Student: The target is a bacterial protein of the pyridoxamine 5'-phosphate oxidase family, possibly just one domain of it: MGRPWTWRRAVDVQDFAEIKEEFDRRVQRIVWCSVATVDRKGRPRSRILHPIWEGTTGYIATGPDTLKAKHLAANPYVSLSYWDPKHEQVHVDARAEWVTDAADRRRIWELFKATPEPYGYDPAMIWKDGPDAPGFGVLKLTPWRIEVWALKDMATGVESRVWRG

The starting binder is an antibody Fv: VH: QVQLVQSGAEVKKPGSSVKVSCKASGGTFDTHTISWVRQAPGQGLEYLGWIIHFSGLTKYNEKFKGRVTITADKSTSTAYMELSSLRSEDTAVYYCARDAGASKSSSNEDYWGQGTMVTVSS VL: DVVMTQSPLSLPVTLGQPASISCRSSQSNEYPYSMENLYWFQQRPGQSPRRLIYKVSNRDSGVPDRFSGSGSGTDFTLKISRVEAEDVGVYYCMQLLYFPVTFGQGTKLEIK

Structure prediction before any mutation:
Amino acid sequence: MGRPWTWRRAVDVQDFAEIKEEFDRRVQRIVWCSVATVDRKGRPRSRILHPIWEGTTGYIATGPDTLKAKHLAANPYVSLSYWDPKHEQVHVDARAEWVTDAADRRRIWELFKATPEPYGYDPAMIWKDGPDAPGFGVLKLTPWRIEVWALKDMATGVESRVWRG
Amino acid sequence: QVQLVQSGAEVKKPGSSVKVSCKASGGTFDTHTISWVRQAPGQGLEYLGWIIHFSGLTKYNEKFKGRVTITADKSTSTAYMELSSLRSEDTAVYYCARDAGASKSSSNEDYWGQGTMVTVSS
Amino acid sequence: DVVMTQSPLSLPVTLGQPASISCRSSQSNEYPYSMENLYWFQQRPGQSPRRLIYKVSNRDSGVPDRFSGSGSGTDFTLKISRVEAEDVGVYYCMQLLYFPVTFGQGTKLEIK
Repeated sequence: MGRPWTWRRAVDVQDFAEIKEEFDRRVQRIVWCSVATVDRKGRPRSRILHPIWEGTTGYIATGPDTLKAKHLAANPYVSLSYWDPKHEQVHVDARAEWVTDAADRRRIWELFKATPEPYGYDPAMIWKDGPDAPGFGVLKLTPWRIEVWALKDMATGVESRVWRG
Repeated sequence: QVQLVQSGAEVKKPGSSVKVSCKASGGTFDTHTISWVRQAPGQGLEYLGWIIHFSGLTKYNEKFKGRVTITADKSTSTAYMELSSLRSEDTAVYYCARDAGASKSSSNEDYWGQGTMVTVSS
Repeated sequence: DVVMTQSPLSLPVTLGQPASISCRSSQSNEYPYSMENLYWFQQRPGQSPRRLIYKVSNRDSGVPDRFSGSGSGTDFTLKISRVEAEDVGVYYCMQLLYFPVTFGQGTKLEIK
């Protein structure tokens, strides 16, 4: 017998489609998440970032001259947490890599720009010289674990669901 | 000059489905957001959802959850909206629109299709 | 869902006189430092809608400068400084900060 209010059971799902609707709904509504990186001594550091997701692939527009970029050069793994006041949650553990292909970076620029606010935004607000500017970086997130859960699920006996990449 | 051309009017029975097309001419949908909006007779505008044409990323109004599907055909610059399990209250003019609510700076115009009347009656 | 309430719903105006349309949101912006995503559309008789104003106060390309938008929080206004015959139609506000996107009921502008 566990501590039901602080412990939840997780159930692995075999197909992302089983959680896709709830994943998409939450990441598109919550928008901003905490992203943890790890320094060379294994200590975590987090910040708030704004991914856009195409299926299970995430993209973050961010600068390559940051502390997170230094962490990722040594350890490419990240942990992301989405939370809102209704306690709806998404947790993603992923490998992050910089998008080096210019055409791919331009595609992601257009994805952010085309996506309606607040989920999208015009990257030119930050990178005035366009998608080829040296300060414009794109991180591609490839999850190995995605979990969806909400406090209401505990009250109704619904287990958290975990998809593994 | 960009023009959005929609498929023709349809009369449908309750419980069936309708699929409305929206084709761009004189321009592209490639990097643009296509919205779907409907207007019941004598009433205001109601938003159904959007698609980003080149990526296929969509977002739907949860009021229509499970009944609306928005898709794109990149090779023909055509977007589609399908509404299933039709009811009499779905009788409306259905519009597609390019860039009506996109995250853009200033200066663009939105473009709307001519509308497609869908009538649901037994 | 965010309810957008327009006032008035019917607006008869004498040619050349000003017109003012109010739009009130049931929810204010809870995203600090986020831009207001309040839009105004015009639908002339027998035509599709057309965007006039984006993000509260910015006129779309080709929109005459007699149209202006203002407001913040929950209260927004579209003004026409001198109504012309071509301005006849229905005007809608729209918010897209809180999904789903919602419109006001519409304001029918007519020439007396």

Where is the site?

Tutor: It centres on a helix and the loop that follows, from target Arg107 to Asp122. Binder residues carry H: or L: for the heavy or light chain, target residues have no prefix, and numbering runs sequentially along each chain. All structures and binding outcomes here are computed predictions, not measurements.

Student: In trial 1, how does H:S103R alter the way the binder recognises the target?

Tutor: Predicted recognition worsens, so the starting design stays. H:Ser103, in CDR-H3, hydrogen-bonds to the backbone of Thr115 and Glu117 and rests against Tyr121. The arginine variant cannot be placed reliably. A small hydroxyl can approach a backbone closely, and arginine is probably too long to do the same job.

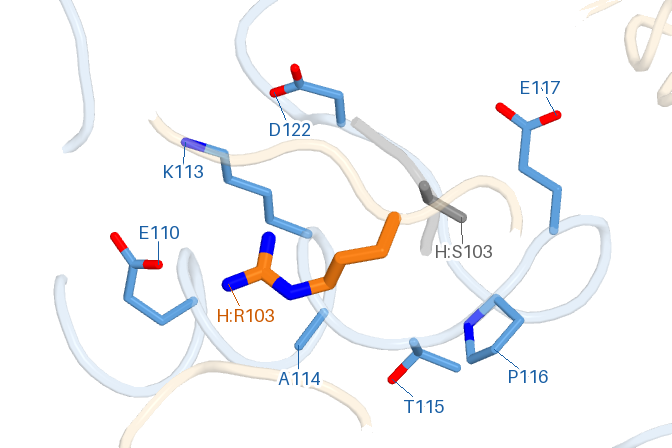
H:S103R is overlaid on the earlier pose near Thr115 and Glu117, with the old side chain gray, the new one orange and target residues blue. These views use one predicted model apiece and draw its polar contacts as dashes; only those that persist from model to model count as bonds in the text.

Student: Does trial 2, H:G101N with L:L97R, raise, lower or preserve binding?

Tutor: It lowers predicted binding sharply, and the pair is dropped. H:Gly101 in CDR-H3 only grazes Pro116, as L:Leu97 in CDR-L3 does Pro118. Such faint contacts don't explain the loss, and with no dependable structure for the variant, this trial cannot assign blame.

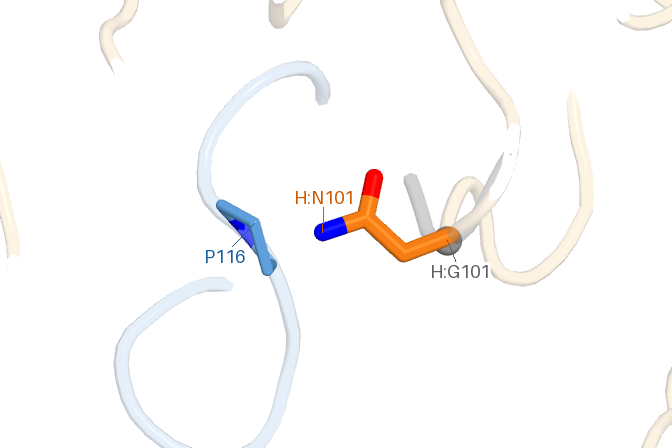
H:G101N is shown beside target Pro116.

Student: Would H:F54Y with H:K59S, trial 3, tighten or loosen the grip?

Tutor: Loosen it, by the prediction, so neither is kept. Both sit in CDR-H2, where H:Phe54 lies against the helix at Arg107, Glu110 and Leu111, and H:Lys59 hydrogen-bonds to Gln28. The new arrangement is uncertain. Tyrosine's hydroxyl may be awkward to bury, or serine may be too short to reach Gln28.

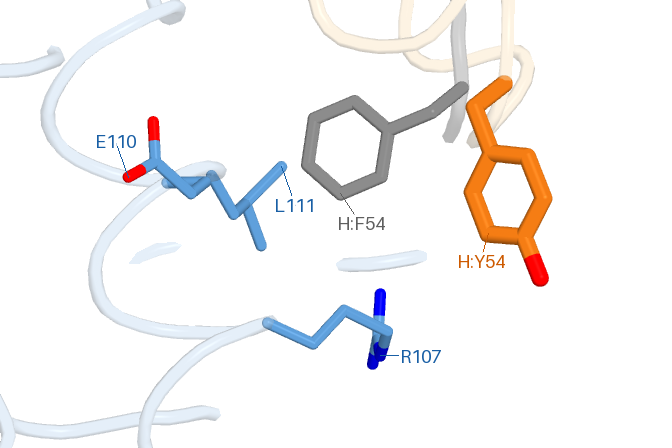
H:F54Y is shown with target Arg107, Glu110 and Leu111.

Student: What's the binding outcome of trial 4, H:T31K with H:I52V?

Tutor: A predicted improvement, making this the best design so far. H:Lys31 in CDR-H1 packs against Glu110 as threonine does, and H:Val52 in CDR-H2 keeps isoleucine's contacts with Ala114 and Thr115. Elsewhere, H:Ser103 gains packing against Glu117, and H:Lys104 against Lys113. Lysine's charge may complement Glu110, although no salt bridge appears, and the smaller valine may let the loops settle. Neither mutation can be credited alone, and both carry forward.

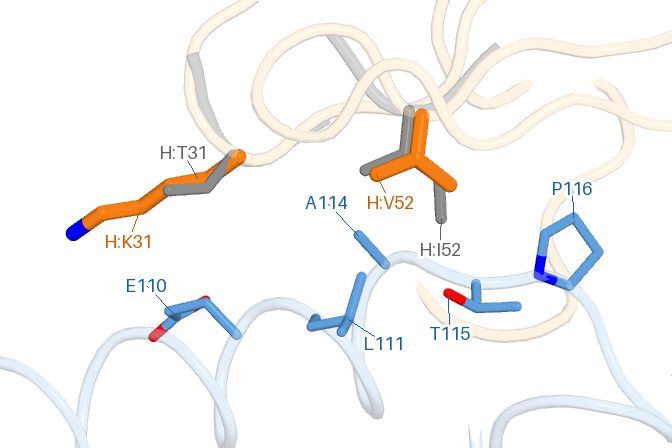
H:I52V and H:T31K are shown with target Glu110, Ala114 and Thr115.

Student: How should trial 5, H:T33W with L:L96H, rank against the best design so far?

Tutor: Far below it in predicted binding, so both are discarded. H:Thr33 in CDR-H1 hydrogen-bonds to the Ala114 backbone and packs against Pro116, while L:Leu96 in CDR-L3 just brushes Glu117 and Pro118. No trustworthy pose emerges. Tryptophan plausibly crowds the target loop and forfeits the hydrogen bond, though histidine may contribute.

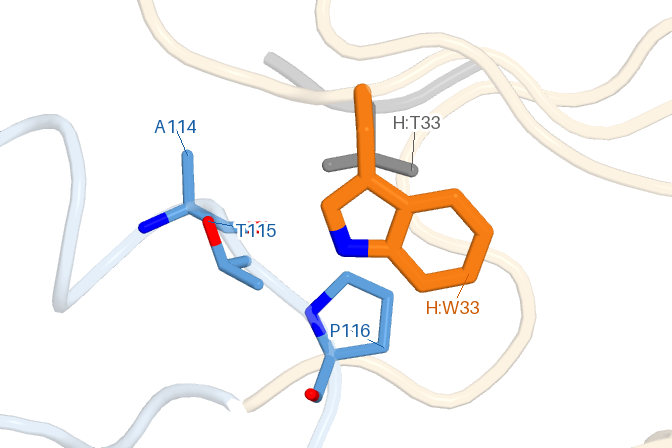
H:T33W is overlaid on the earlier pose beside target Ala114, Thr115 and Pro116.

Student: Could H:W50R, trial 6, weaken the interaction?

Tutor: Yes, it is expected to weaken it greatly, and tryptophan stays. H:Trp50 in CDR-H2 lies against Thr115 and Pro116, and aromatic faces pair well with proline rings. Arginine's position is unresolved, but a flexible, charged chain is probably a poor substitute for that broad surface.

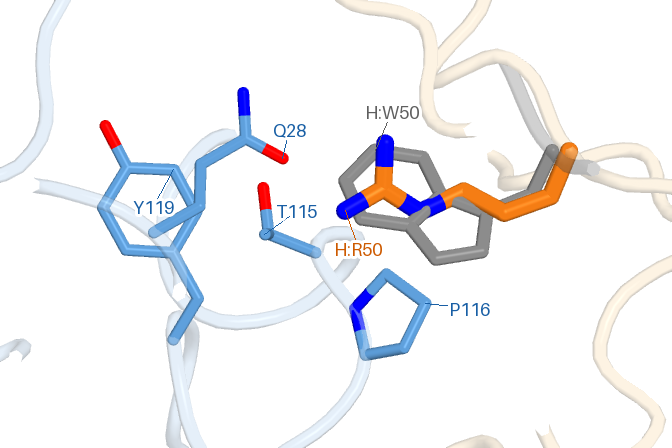
H:W50R is shown with target Gln28, Thr115, Pro116 and Tyr119.

Student: How does H:T33I alter recognition in trial 7?

Tutor: Modelled recognition worsens greatly, so threonine remains. Isoleucine is branched like threonine, but it is larger and has no hydroxyl to offer the Ala114 backbone. The complex has no reliable geometry, so a lost bond and crowding near Pro116 are both inferences.

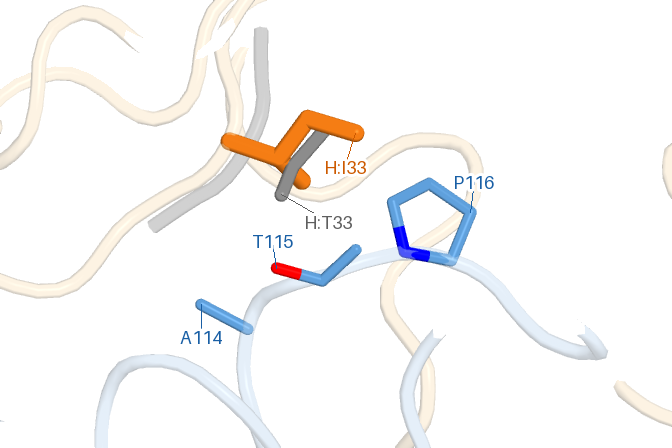
H:T33I is shown with target Ala114, Thr115 and Pro116.

Student: Does H:F54R raise, lower or preserve binding in trial 8?

Tutor: It lowers computed binding by a wide margin and is rejected. The phenylalanine ring probably covers Leu111 and the hydrocarbon stems of Arg107 and Glu110, since even charged residues offer nonpolar surface. Arginine cannot be positioned with confidence, but it would remove that ring and might repel Arg107.

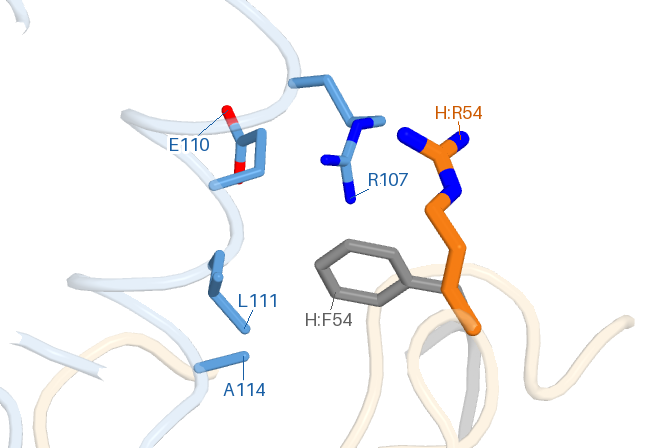
H:F54R is shown with target Arg107, Glu110, Leu111 and Ala114.

Student: In trial 9, would H:W50F tighten or loosen the grip?

Tutor: The modelled grip loosens, so the mutation is left behind. H:Phe50 still meets Pro116 but loses Thr115, and H:Val52 loses its contact with Ala114. Aromatic character alone seems insufficient. Phenylalanine costs less than arginine, but tryptophan's larger ring system apparently spans this stretch better.

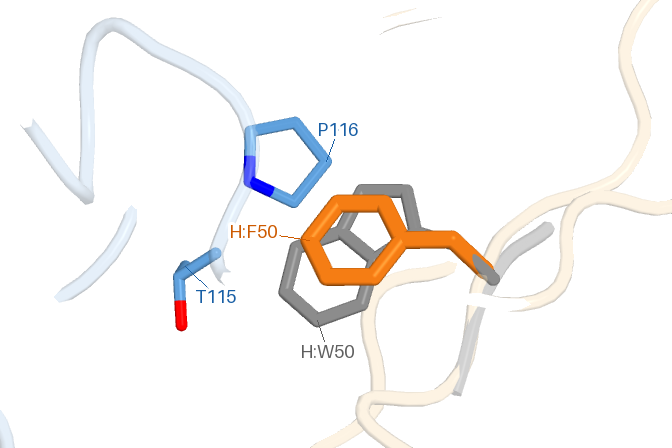
H:W50F is shown with target Thr115 and Pro116.

Student: What's the binding outcome of H:V52A with H:G101T, trial 10?

Tutor: A large predicted reduction, and neither is adopted. H:Val52 packs against Ala114 and Thr115, whereas H:Gly101 hardly reaches Pro116. The variant's contacts are unclear. Alanine may leave a gap, or branched threonine may distort CDR-H3, and the two effects cannot be separated.

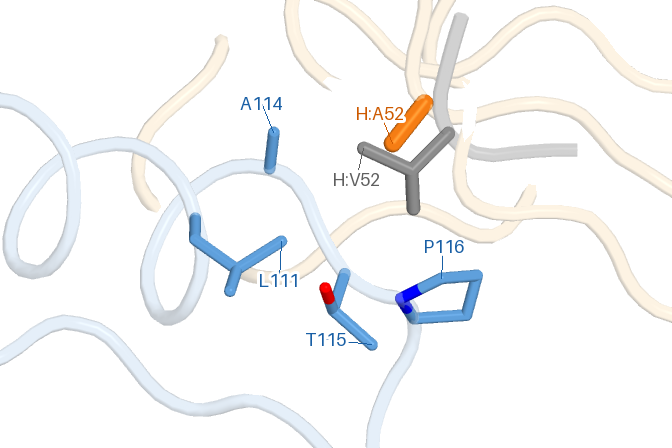
H:V52A is shown with target Leu111, Ala114, Thr115 and Pro116.

Student: Where does trial 11, H:L57G with L:Y31W, rank against the best design so far?

Tutor: Far below it in modelled binding, so both are set aside. H:Leu57 in CDR-H2 rests on Tyr119, and L:Tyr31 in CDR-L1 on Pro118. There is no convincing pose to inspect, but glycine removes a nonpolar side chain, and tryptophan may not fit where tyrosine does. Either could matter.

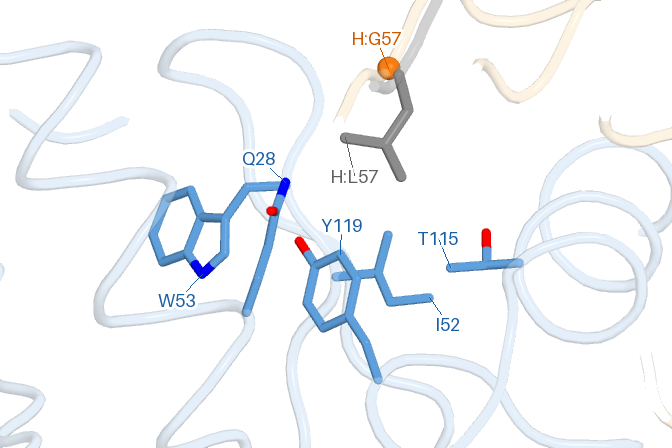
H:L57G is shown with target Gln28, Ile52, Trp53 and Tyr119.

Student: Could H:G101N alone, trial 12, weaken the interaction?

Tutor: Unlikely; it is predicted to strengthen it, and it joins H:T31K and H:I52V in the best design so far. Like glycine, H:Asn101 only skims Pro116. The gains lie elsewhere: H:Ser105 hydrogen-bonds to Asp122, and H:Lys59 recovers the bond to Gln28 seen in the starting design. Asparagine may favor a useful CDR-H3 shape. This casts suspicion on L:L97R in trial 2, although the background design differs.

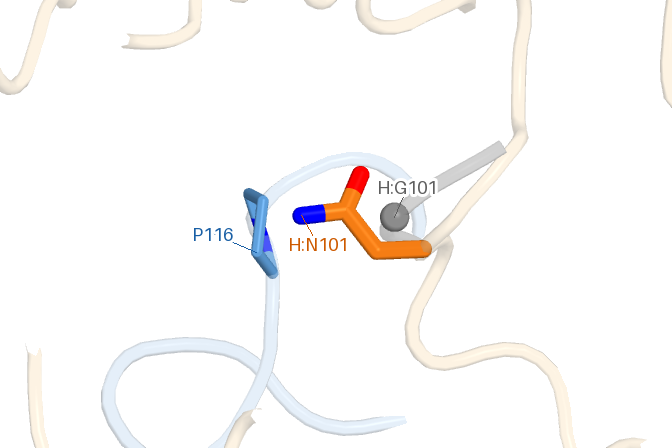
H:G101N is shown next to target Pro116.

Student: How do H:F29L and L:Y98E alter recognition in trial 13?

Tutor: Predicted recognition is about unchanged, and they are not carried forward. Neither position, in CDR-H1 and CDR-L3 respectively, touches the target consistently before or after. L:Tyr31 loses its packing against Pro118, which suggests that this contact is not essential.

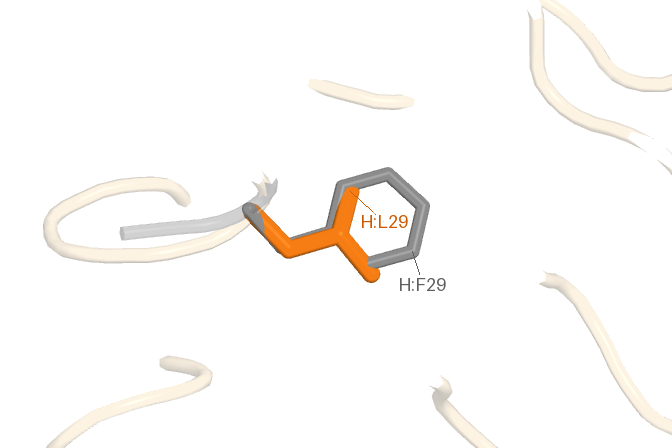
H:F29L is shown with no target residue close enough to draw.

Student: Does trial 14, H:A100R with L:L97R, raise, lower or preserve binding?

Tutor: It lowers expected binding steeply, so the best design so far stands. H:Ala100 in CDR-H3 has no lasting target contact, L:Leu97 scarcely meets Pro118, and the variant has no clear placement. Both trials containing L:L97R fare badly, perhaps because bulk and charge disturb the binder's loops, but neither isolates it.

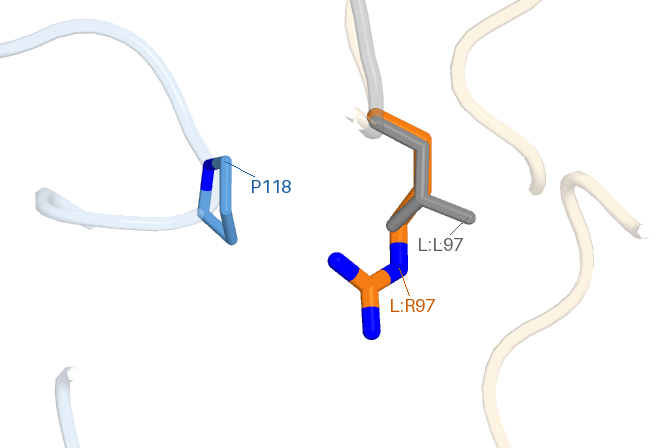
L:L97R is overlaid on the earlier pose near target Pro118.

Student: Would H:T33A, trial 15, tighten or loosen the grip?

Tutor: Loosen it, according to the prediction, so threonine is retained. H:Ala33 still packs against Pro116 but loses the hydrogen bond to Ala114. The bonds from H:Ser55 to Glu54, H:Lys59 to Gln28 and H:Ser103 to the Thr115 backbone also disappear. New packing, of H:Phe54 against Ala114 and H:Ser55 against Glu54, does not compensate. Since smaller and larger replacements both fall short, the hydroxyl probably helps hold the binder in register.

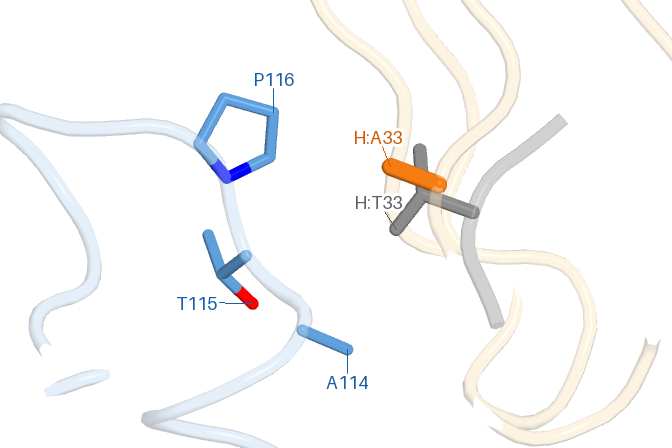
H:T33A is shown with target Ala114, Thr115 and Pro116.

Student: Which design is best overall?

Tutor: The one from trial 12, carrying H:T31K, H:I52V and H:G101N. Its predicted binding is far better than the starting design's, with moderate confidence in the modelled interface. Its sequence is: VH: QVQLVQSGAEVKKPGSSVKVSCKASGGTFDKHTISWVRQAPGQGLEYLGWIVHFSGLTKYNEKFKGRVTITADKSTSTAYMELSSLRSEDTAVYYCARDANASKSSSNEDYWGQGTMVTVSS VL: DVVMTQSPLSLPVTLGQPASISCRSSQSNEYPYSMENLYWFQQRPGQSPRRLIYKVSNRDSGVPDRFSGSGSGTDFTLKISRVEAEDVGVYYCMQLLYFPVTFGQGTKLEIK

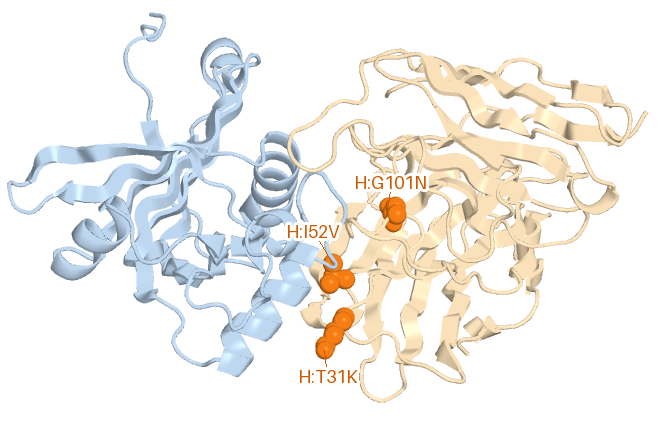
The whole final complex is shown with the target pale blue, the binder pale orange and side chains that differ from the start as orange spheres.

Student: What does this target want from a binder?

Tutor: The predictions favor a close fit around Ala114, Thr115 and Pro116, mostly from the heavy chain. Small hydroxyl residues, H:Thr33 and H:Ser103, bond to the target backbone, the broad ring of H:Trp50 covers Thr115 and Pro116, and H:Phe54 lies on the helix. H:Lys31 and H:Val52 are favored as a pair, and H:Asn101 seems to help indirectly. Around them, H:Ser55, H:Lys59 and H:Ser105 supply hydrogen bonds, while L:Asn37 and L:Lys55 meet Glu117 with a hydrogen bond and a salt bridge, though none of these is tested alone.

The predictions disfavor arginine in place of H:Trp50, H:Phe54 or H:Ser103, and possibly L:Leu97. They also argue against shrinking the H:Trp50 ring or trading H:Thr33 for a side chain that lacks its hydroxyl.